The target is the Rad9-domain-containing protein from Rhizopus, possibly just one domain of it.

Target sequence: METNEQQTSEFYGVIRNVKSFLSLTKCINIKNIATCYIYDEGMTLTVEESRCVKATAYFRRHMFQAYSKQANTEIPMFGLPLNALIDCFGLMVPHTSNSKSQVDSCEIRYNGPGSYFVLKRFDRDFGQTIHCKLKPMEPQEEDVDTILTGTNTNNQKMILKVIFIYKKRIYI

Starting nanobody, numbered sequentially along the chain: QVQLQESGGGLVQAGGSLRLSCAASGNTRYLYLMGWYRQAPGKEREFVAAIDVDGRTAYADSVKGRFTISRDNAKNTVYLQMNSLKPEDTAVYYCASIFSDYWGQGTQVTVSS

Predicted starting complex, target first:
Amino acid sequence: METNEQQTSEFYGVIRNVKSFLSLTKCINIKNIATCYIYDEGMTLTVEESRCVKATAYFRRHMFQAYSKQANTEIPMFGLPLNALIDCFGLMVPHTSNSKSQVDSCEIRYNGPGSYFVLKRFDRDFGQTIHCKLKPMEPQEEDVDTILTGTNTNNQKMILKVIFIYKKRIYI
Amino acid sequence: QVQLQESGGGLVQAGGSLRLSCAASGNTRYLYLMGWYRQAPGKEREFVAAIDVDGRTAYADSVKGRFTISRDNAKNTVYLQMNSLKPEDTAVYYCASIFSDYWGQGTQVTVSS
């Protein structure tokens, strides 16, 4: 019987600037499956192409208007179809320019293993939501230690890390 | 889960004012984007106003300048101040948690000429 553990693996976020999320996601588009990791201080998307190039995008907590994750709980890493995610972020970009006093929010919702990764935007012209649901998949090629190093609070300004993996070369 | 309860509706003369309230209870993460919608008899439900947790607002063109949405995050309550009311504002007004698609039962506003 399933327990209530899936509710403790929930994430809810509201994005400050969808264009920035879209742009950063495009910068790592070198393989169609990205590993998503959601922790207390942010979210990462990591891709690795044929053990030659590894790229991680860091979406720091301060890039969100709202960031709700139960502290001290582990959300297992999961895979996302990167091209579909980029298309979804593109749909979330507001069509018209707006002032900062206007409602212009994109919500991310993930209810844990077995659930969809859901993006929603409010469309003020029709008073309705636009949403995308992405089915998570198995994460691709994980290097947990490398991902966790980039989550270190000592480097809060870094939002993109690219490692070229060829024989003797290591890292950043 | 969220429960939303509207209040403050009633009968008012054209040019008058009413203030609607929406009390919310339940999981506060679902209260990020709150709004008011209305539905007149024989018409589709239409958007009136929305407000996020940071106080940013949006309004339908038909109410802009006359209606003001506000919220009290400590009380989990959203308000709609309706001024300069017109007969065409007559409708059932619904409070909604927009992203989570939770709705109140509605409160009747009737504006007589």
């Amino acid at each position: 019987m399933e327990t209530n553990e899936q509710q403790t693996s929930e994430f809810y976020g509201v994005i400050r600037n969808v264009k920035s999320f879209l742009s950063l996601t495009k910068c790592i588009n070198i393989k169609n499956i990205a590993t998503c990791y959601i922790y207390d201080e942010g979210m990462t998307l990591t891709v690795e192409e044929s053990r030659c190039v590894k790229a991680t995008a860091y979406f720091r907590r301060h890039m969100f208007q709202a960031y709700s994750k139960q502290a001290n709980t582990e959300i297992p890493m999961f895979g996302l179809p990167l091209n579909a995610l980029i298309d979804c972020f593109g749909l979330m970009v507001p069509h018209t320019s707006n002032s900062k006093s206007q409602v212009d929010s994109c919500e991310i919702r993930y209810n844990g293993p077995g659930s969809y990764f859901v993006l929603k935007r409010f469309d003020r012209d029709f008073g309705q939501t636009i949403h995308c649901k992405l089915k998570p998949m198995e994460p691709q090629e994980e290097d947990v230690d490398t991902i966790l190093t980039g989550t270190n609070t000592n480097n809060q300004k870094m939002i993109l890390k690219v490692i070229f993996i060829y024989k003797k070369r290591i890292y950043i | 889960q969220v429960q939303l309860q509207e209040s403050g509706g009633g009968l008012v003369q054209a040019g008058g004012s009413l203030r609607l309230s929406c009390a919310a209870s339940g999981n506060t993460r679902y209260l990020y984007l709150m709004g008011w919608y209305r539905q007149a008899p024989g018409k589709e439900r239409e958007f009136v106003a929305a407000i996020d947790v940071d106080g940013r607002t949006a309004y339908a063109d038909s109410v802009k300048g006359r209606f003001t949405i506000s919220r009290d995050n400590a009380k989990n309550t959203v308000y709609l101040q309706m001024n300069s009311l017109k007969p065409e504002d007559t409708a059932v007004y619904y409070c909604a948690s927009i992203f989570s698609d939770y709705w109140g039962q509605g409160t009747q506003v009737t504006v007589s000429s």

Every structure here is computed rather than measured, so read each effect on binding as a prediction.

The first mutant is Arg29Glu + Arg56Leu. In CDR1, Arg29 pairs with target Glu10 and leans on Tyr12, but sits near Arg109. In CDR2, Arg56 touches target Gln102 and Val103, close to Arg16. The predicted outcome, compared with the starting design, is a gain, and this mutant becomes the running best. Glu29 forms a salt bridge with Arg109, while Leu56 lies against Arg16, which now pairs with binder Asp52 and Asp54. Relieving repulsion between arginines probably helps, though neither substitution can be credited alone.

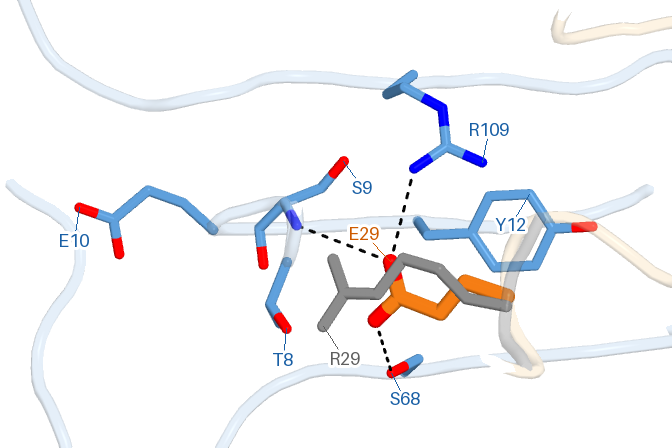
Arg29Glu near target Tyr12, Ser68 and Arg109, with the old side chain gray, the new one orange and target residues blue. Each close-up shows one of several predicted models, with close polar atoms joined by dashes; the text follows the consensus of the predictions, so the two can differ.

Ile98Pro + Ser100Thr changes CDR3, where Ile98 rests on target Phe122 and Ser100 grazes Arg109 and Lys120. Predicted affinity declines from the running best, so the pair is dropped. Pro98 still reaches Phe122, but binder Glu29 loses target Tyr12 and Arg109. Proline's constrained backbone may disturb the neighboring loop.

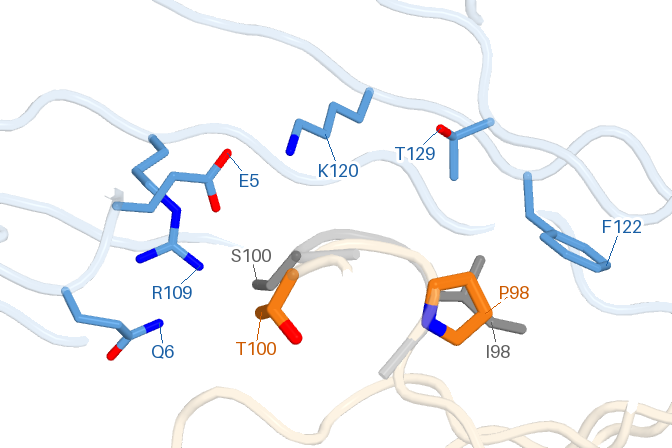
Ile98Pro + Ser100Thr with target Arg109, Lys120 and Phe122.

Next is Leu56Phe + Phe99Leu. Leu56 touches target Arg16, Ser101 and Gln102, while Phe99 lies across Glu107, Lys120, Arg121, Phe122 and Thr129. Together they make modeled binding much weaker and are discarded. The nanobody shifts, Phe56 keeps only Gln102, and Leu99 loses side-chain packing with Lys120 and Thr129. A flat ring may cover these strands better than leucine, though the added bulk at 56 could also be responsible.

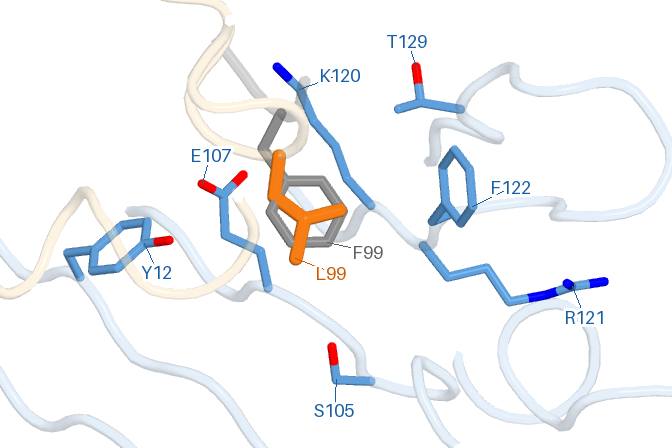
Phe99Leu among target Glu107, Lys120, Phe122 and Thr129.

Asp52Glu lengthens a CDR2 side chain that forms a salt bridge with target Arg16. Against the running best, the computed outcome is a gain, and Glu52 is carried forward. It keeps the bridge while adding contact with target Val103 and a hydrogen bond to Ser105. The extra methylene apparently lets the same charge reach both Arg16 and the nearby loop.

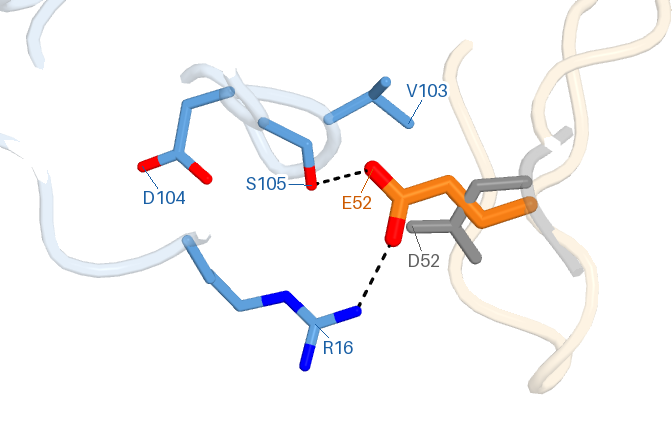
Asp52Glu with target Arg16, Val103 and Ser105.

Ile98Phe puts an aromatic ring where isoleucine meets target Phe122. Predicted affinity falls far below the running best, and Ile98 stays. Phe98 still touches Phe122 and adds a backbone hydrogen bond to target Thr129, but binder Ala50 loses its contact with Phe122. The larger side chain may crowd a patch that several binder residues share.

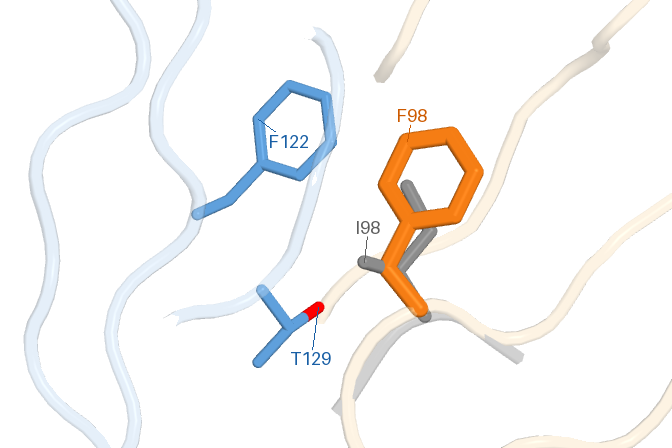
Ile98Phe beside target Phe122 and Thr129.

Tyr32Arg replaces a CDR1 residue that covers target Val14 and Ala66 and hydrogen bonds to Arg16. It is expected to make binding much weaker and is set aside. Arg32 touches Tyr12 and Val14 but gives up Ala66 and Arg16. A flexible, charged chain is probably a poor substitute for a ring on this nonpolar patch.

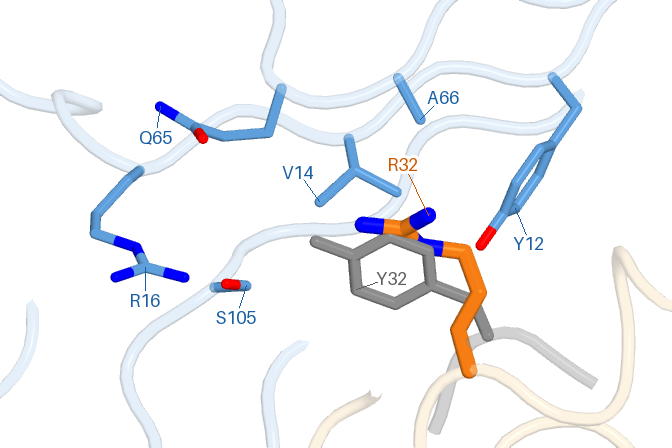
Tyr32Arg near target Tyr12, Val14, Arg16 and Ala66.

Phe99Trp enlarges the ring lying against target Glu107, Lys120, Arg121 and Phe122. The predicted outcome is a wash, leaving the running best in place. Trp99 picks up target Val14, Ser105 and Thr129 but lets go of Arg121 and Phe122, so the gains and losses plausibly cancel.

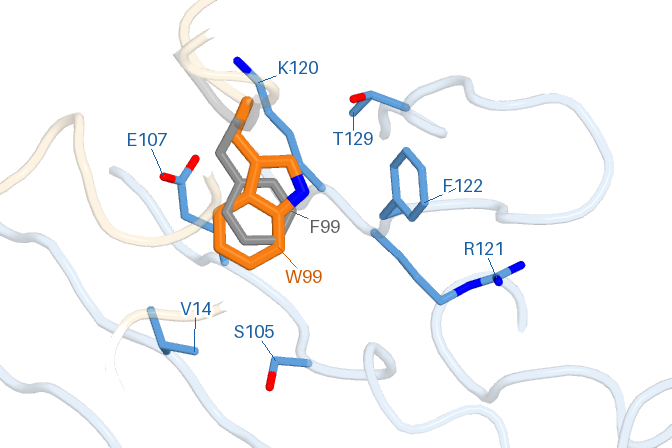
Phe99Trp with target Val14, Glu107, Lys120 and Phe122.

Phe99Ser + Ser100Tyr removes that ring from target Lys120 and Phe122 and adds one next door, where Ser100 only brushes Glu107 and Arg109. Computed affinity declines from the running best, and neither is kept. Ser99 hydrogen bonds to Glu107 and Tyr100 to Arg109. These polar contacts seem not to repay the packing lost at 99.

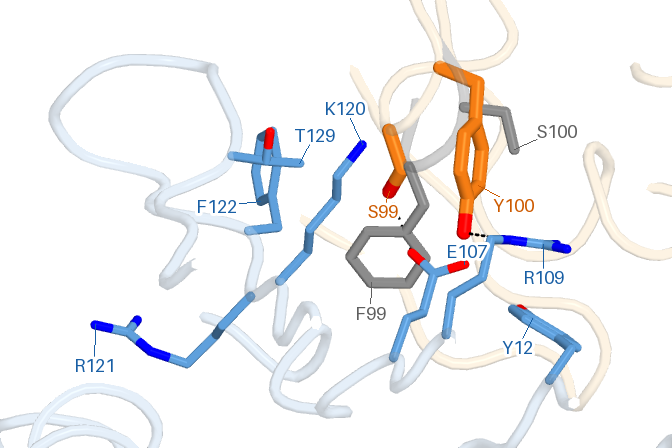
Phe99Ser + Ser100Tyr near target Glu107, Arg109 and Phe122.

In Ala58Asp + Phe99His, the old CDR2 alanine touches target Val103 and Arg124, and the phenylalanine spans Glu107 and Lys120 through Phe122. The pair makes predicted binding stronger and joins the running best. Asp58 hydrogen bonds to target Ser101 and the backbone of Gln102 and Val103. His99 preserves the ring's contacts and adds a hydrogen bond to Thr129. Either or both could explain the gain, since each adds polar bonding without sacrificing packing.

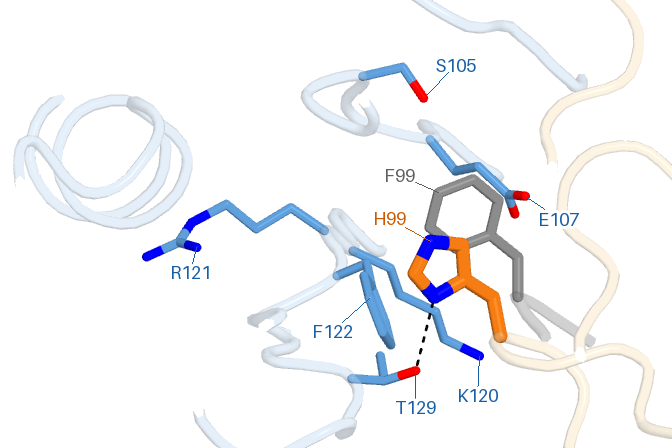
Phe99His among target Glu107, Lys120, Phe122 and Thr129.

Thr57Ile alters a CDR2 residue that only skims target Gln102 and Val103. The modeled outcome is a wash, so the running best keeps threonine. Ile57 is just as peripheral, which probably leaves its extra hydrophobic surface with little to bury.

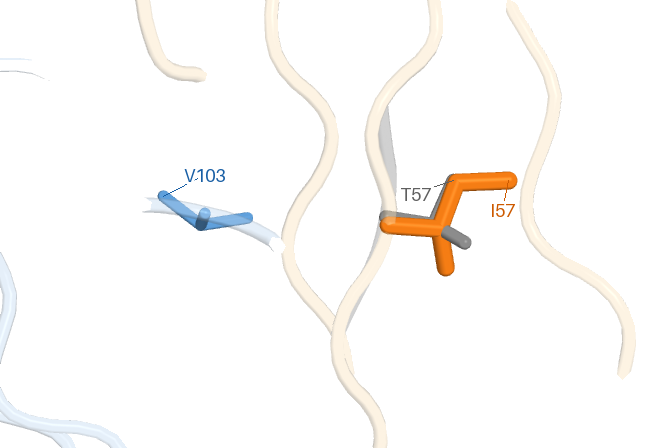
Thr57Ile beside target Val103.

Glu52Leu + Thr57His changes that same marginal threonine along with the glutamate that links target Arg16, Val103 and Ser105. Predicted affinity drops far below the running best, and the mutant is dropped. Leu52 retains only Val103, His57 stays at the margin, and binder Glu29 loses target Tyr12 and Arg109. Removing the salt bridge and hydrogen bonds at 52 is the likeliest cause, though it is not tested alone.

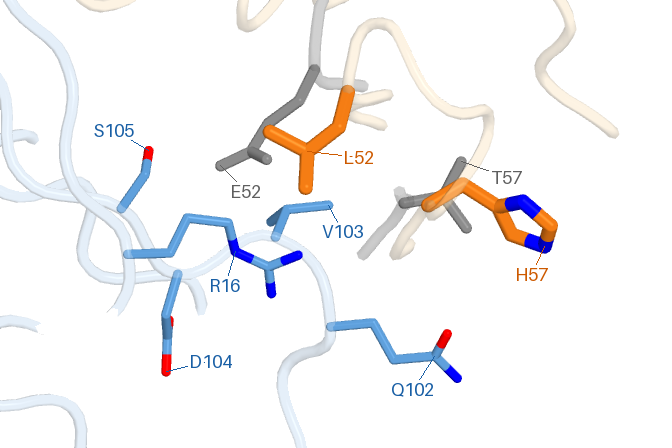
Glu52Leu + Thr57His with target Arg16, Val103 and Ser105.

Tyr30Asp + Asp54Ser involves both target arginines: Tyr30 in CDR1 leans on Arg109, and Asp54 in CDR2 pairs with Arg16. Expected binding is about the same, so the pair is not adopted. Asp30 forms a salt bridge with Arg109, while Ser54 is left barely in reach of Arg16. One charge pair may simply replace the other.

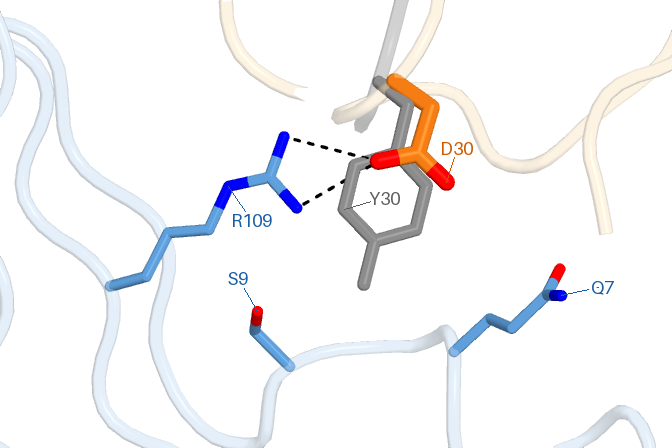
Tyr30Asp near target Gln7, Ser9 and Arg109.

Glu29Leu removes hydrogen bonds to target Ser9 and Ser68 and the salt bridge to Arg109. With the running best as the comparison, the predicted outcome is a wash, and Glu29 remains. Leu29 nestles against target Tyr12 and Ser68, and its backbone hydrogen bonds to Arg109. The salt bridge therefore looks replaceable, and any earlier benefit at this position may have come from losing arginine.

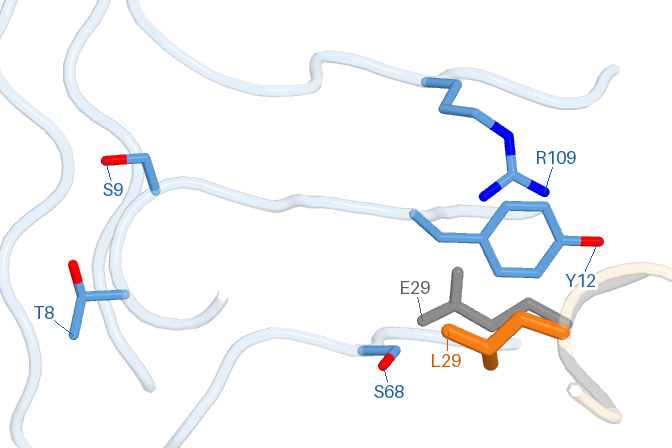
Glu29Leu with target Ser9, Tyr12, Ser68 and Arg109.

Tyr30Asn + Ala50Phe changes the tyrosine against target Arg109 and the small CDR2 residue against Phe122. Computed affinity falls far below the running best, and both are rejected. The complex cannot be modeled with confidence, so there are no reliable contacts to read. Since position 30 accepted the similarly sized aspartate, crowding by Phe50 is the more plausible culprit.

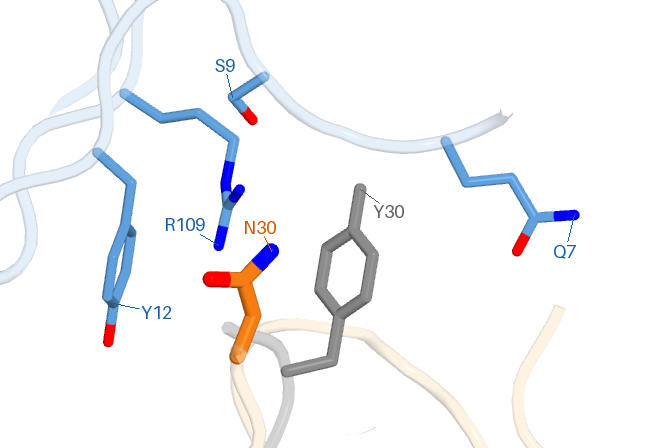
Tyr30Asn, overlaid on the earlier design's pose, near target Tyr12 and Arg109.

Ile98Pro now appears alone, again replacing the isoleucine against target Phe122. It makes predicted binding weaker and is not kept. Pro98 leaves Phe122 and merely grazes target Thr129, while binder Glu29 again loses Tyr12 and Arg109. Proline may well have accounted for the earlier loss alongside Ser100Thr, with effects reaching into CDR1.

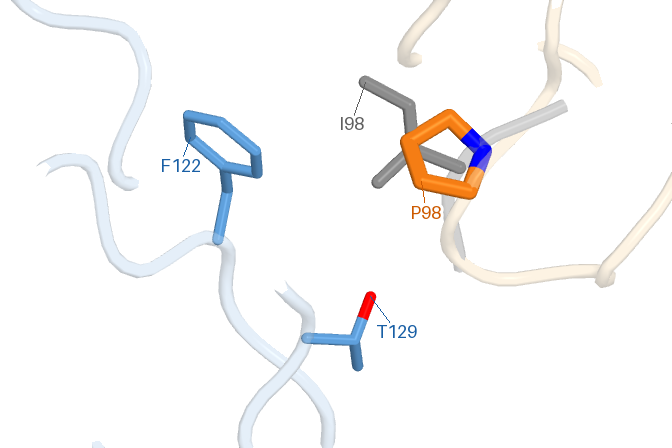
Ile98Pro beside target Phe122 and Thr129.

Asn27Thr changes a CDR1 residue that hydrogen bonds to the backbone of target Gln7. The modeled outcome is a wash, and the running best stands. Thr27 makes no lasting contact with the target, suggesting that this bond to a terminal loop is worth little.

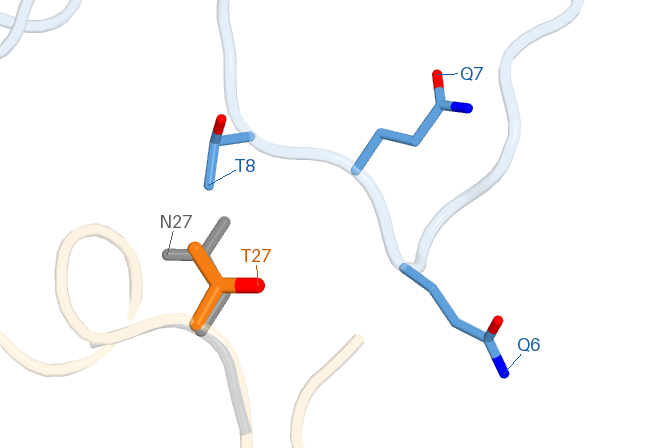
Asn27Thr near target Gln6, Gln7 and Thr8.

Tyr32Val puts a small hydrophobic residue where the ring covers target Val14 and Ala66. Predicted affinity declines sharply from the running best, so Tyr32 stays. Val32 reaches neither and touches target Tyr12 instead. Together with the arginine result, this suggests that the patch needs a broad ring, with hydrophobicity alone falling short.

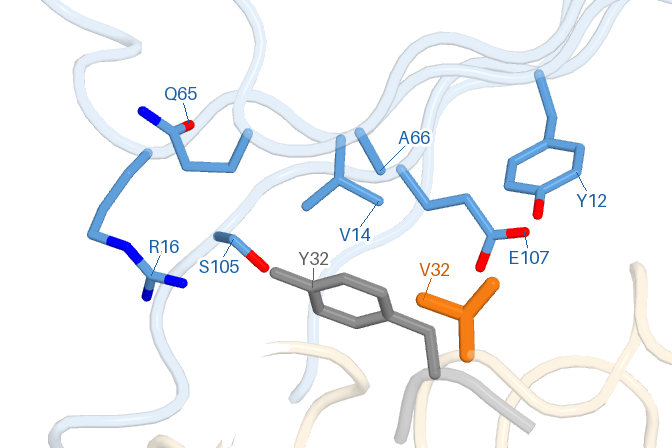
Tyr32Val near target Tyr12, Val14 and Ala66.

Tyr30Phe removes the hydroxyl from the ring against target Arg109. It makes expected binding no different and is not carried forward. Phe30 keeps the same contact, so the hydroxyl appears dispensable.

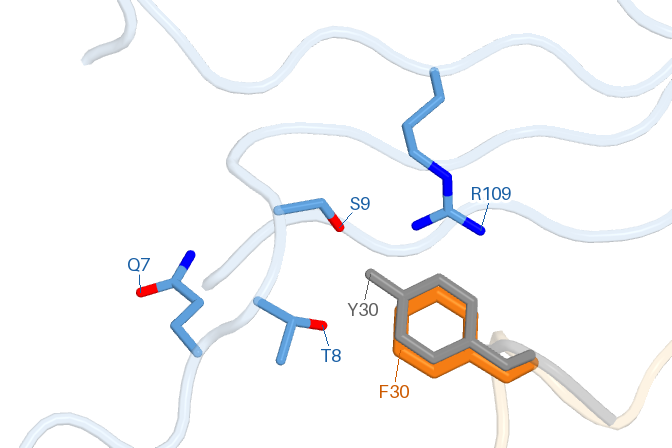
Tyr30Phe with target Ser9 and Arg109.

The best design overall carries Arg29Glu + Asp52Glu + Arg56Leu + Ala58Asp + Phe99His. It is predicted to bind far better than the starting nanobody, with a confidently modeled interface.

Final sequence: QVQLQESGGGLVQAGGSLRLSCAASGNTEYLYLMGWYRQAPGKEREFVAAIEVDGLTDYADSVKGRFTISRDNAKNTVYLQMNSLKPEDTAVYYCASIHSDYWGQGTQVTVSS

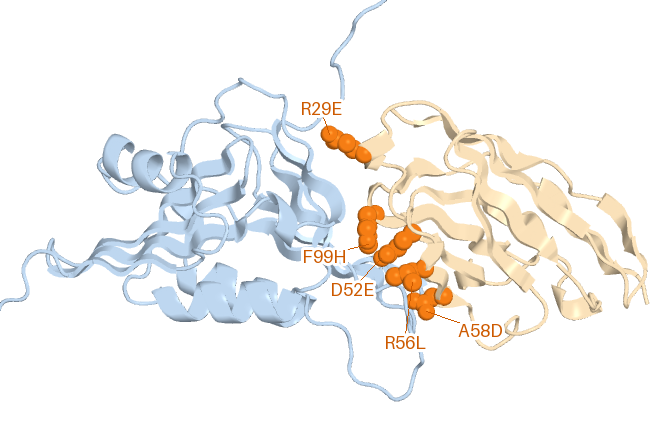
The final complex, with the target pale blue, the binder pale orange and side chains that differ from the start as orange spheres.

The predictions favor a binder that fits closely around target Phe122, using Leu33, Phe47, Ala50 and Ile98. They favor tyrosine at binder position 32, over target Val14 and Ala66, and a ring at 99 across the Lys120 strand, where histidine can also bond to Thr129. In CDR2, they favor Glu52 between target Arg16 and Ser105, with Asp58 reaching the loop from Ser101 to Val103. Binder positions 27, 29, 30 and 57 look more forgiving.

The models argue against positive charge near target Arg16 and Arg109, proline or phenylalanine at binder position 98, and losing the ring at 32. Judging from paired substitutions only, it also seems best to avoid bulk at 50, a nonpolar residue at 52 and a ringless side chain at 99.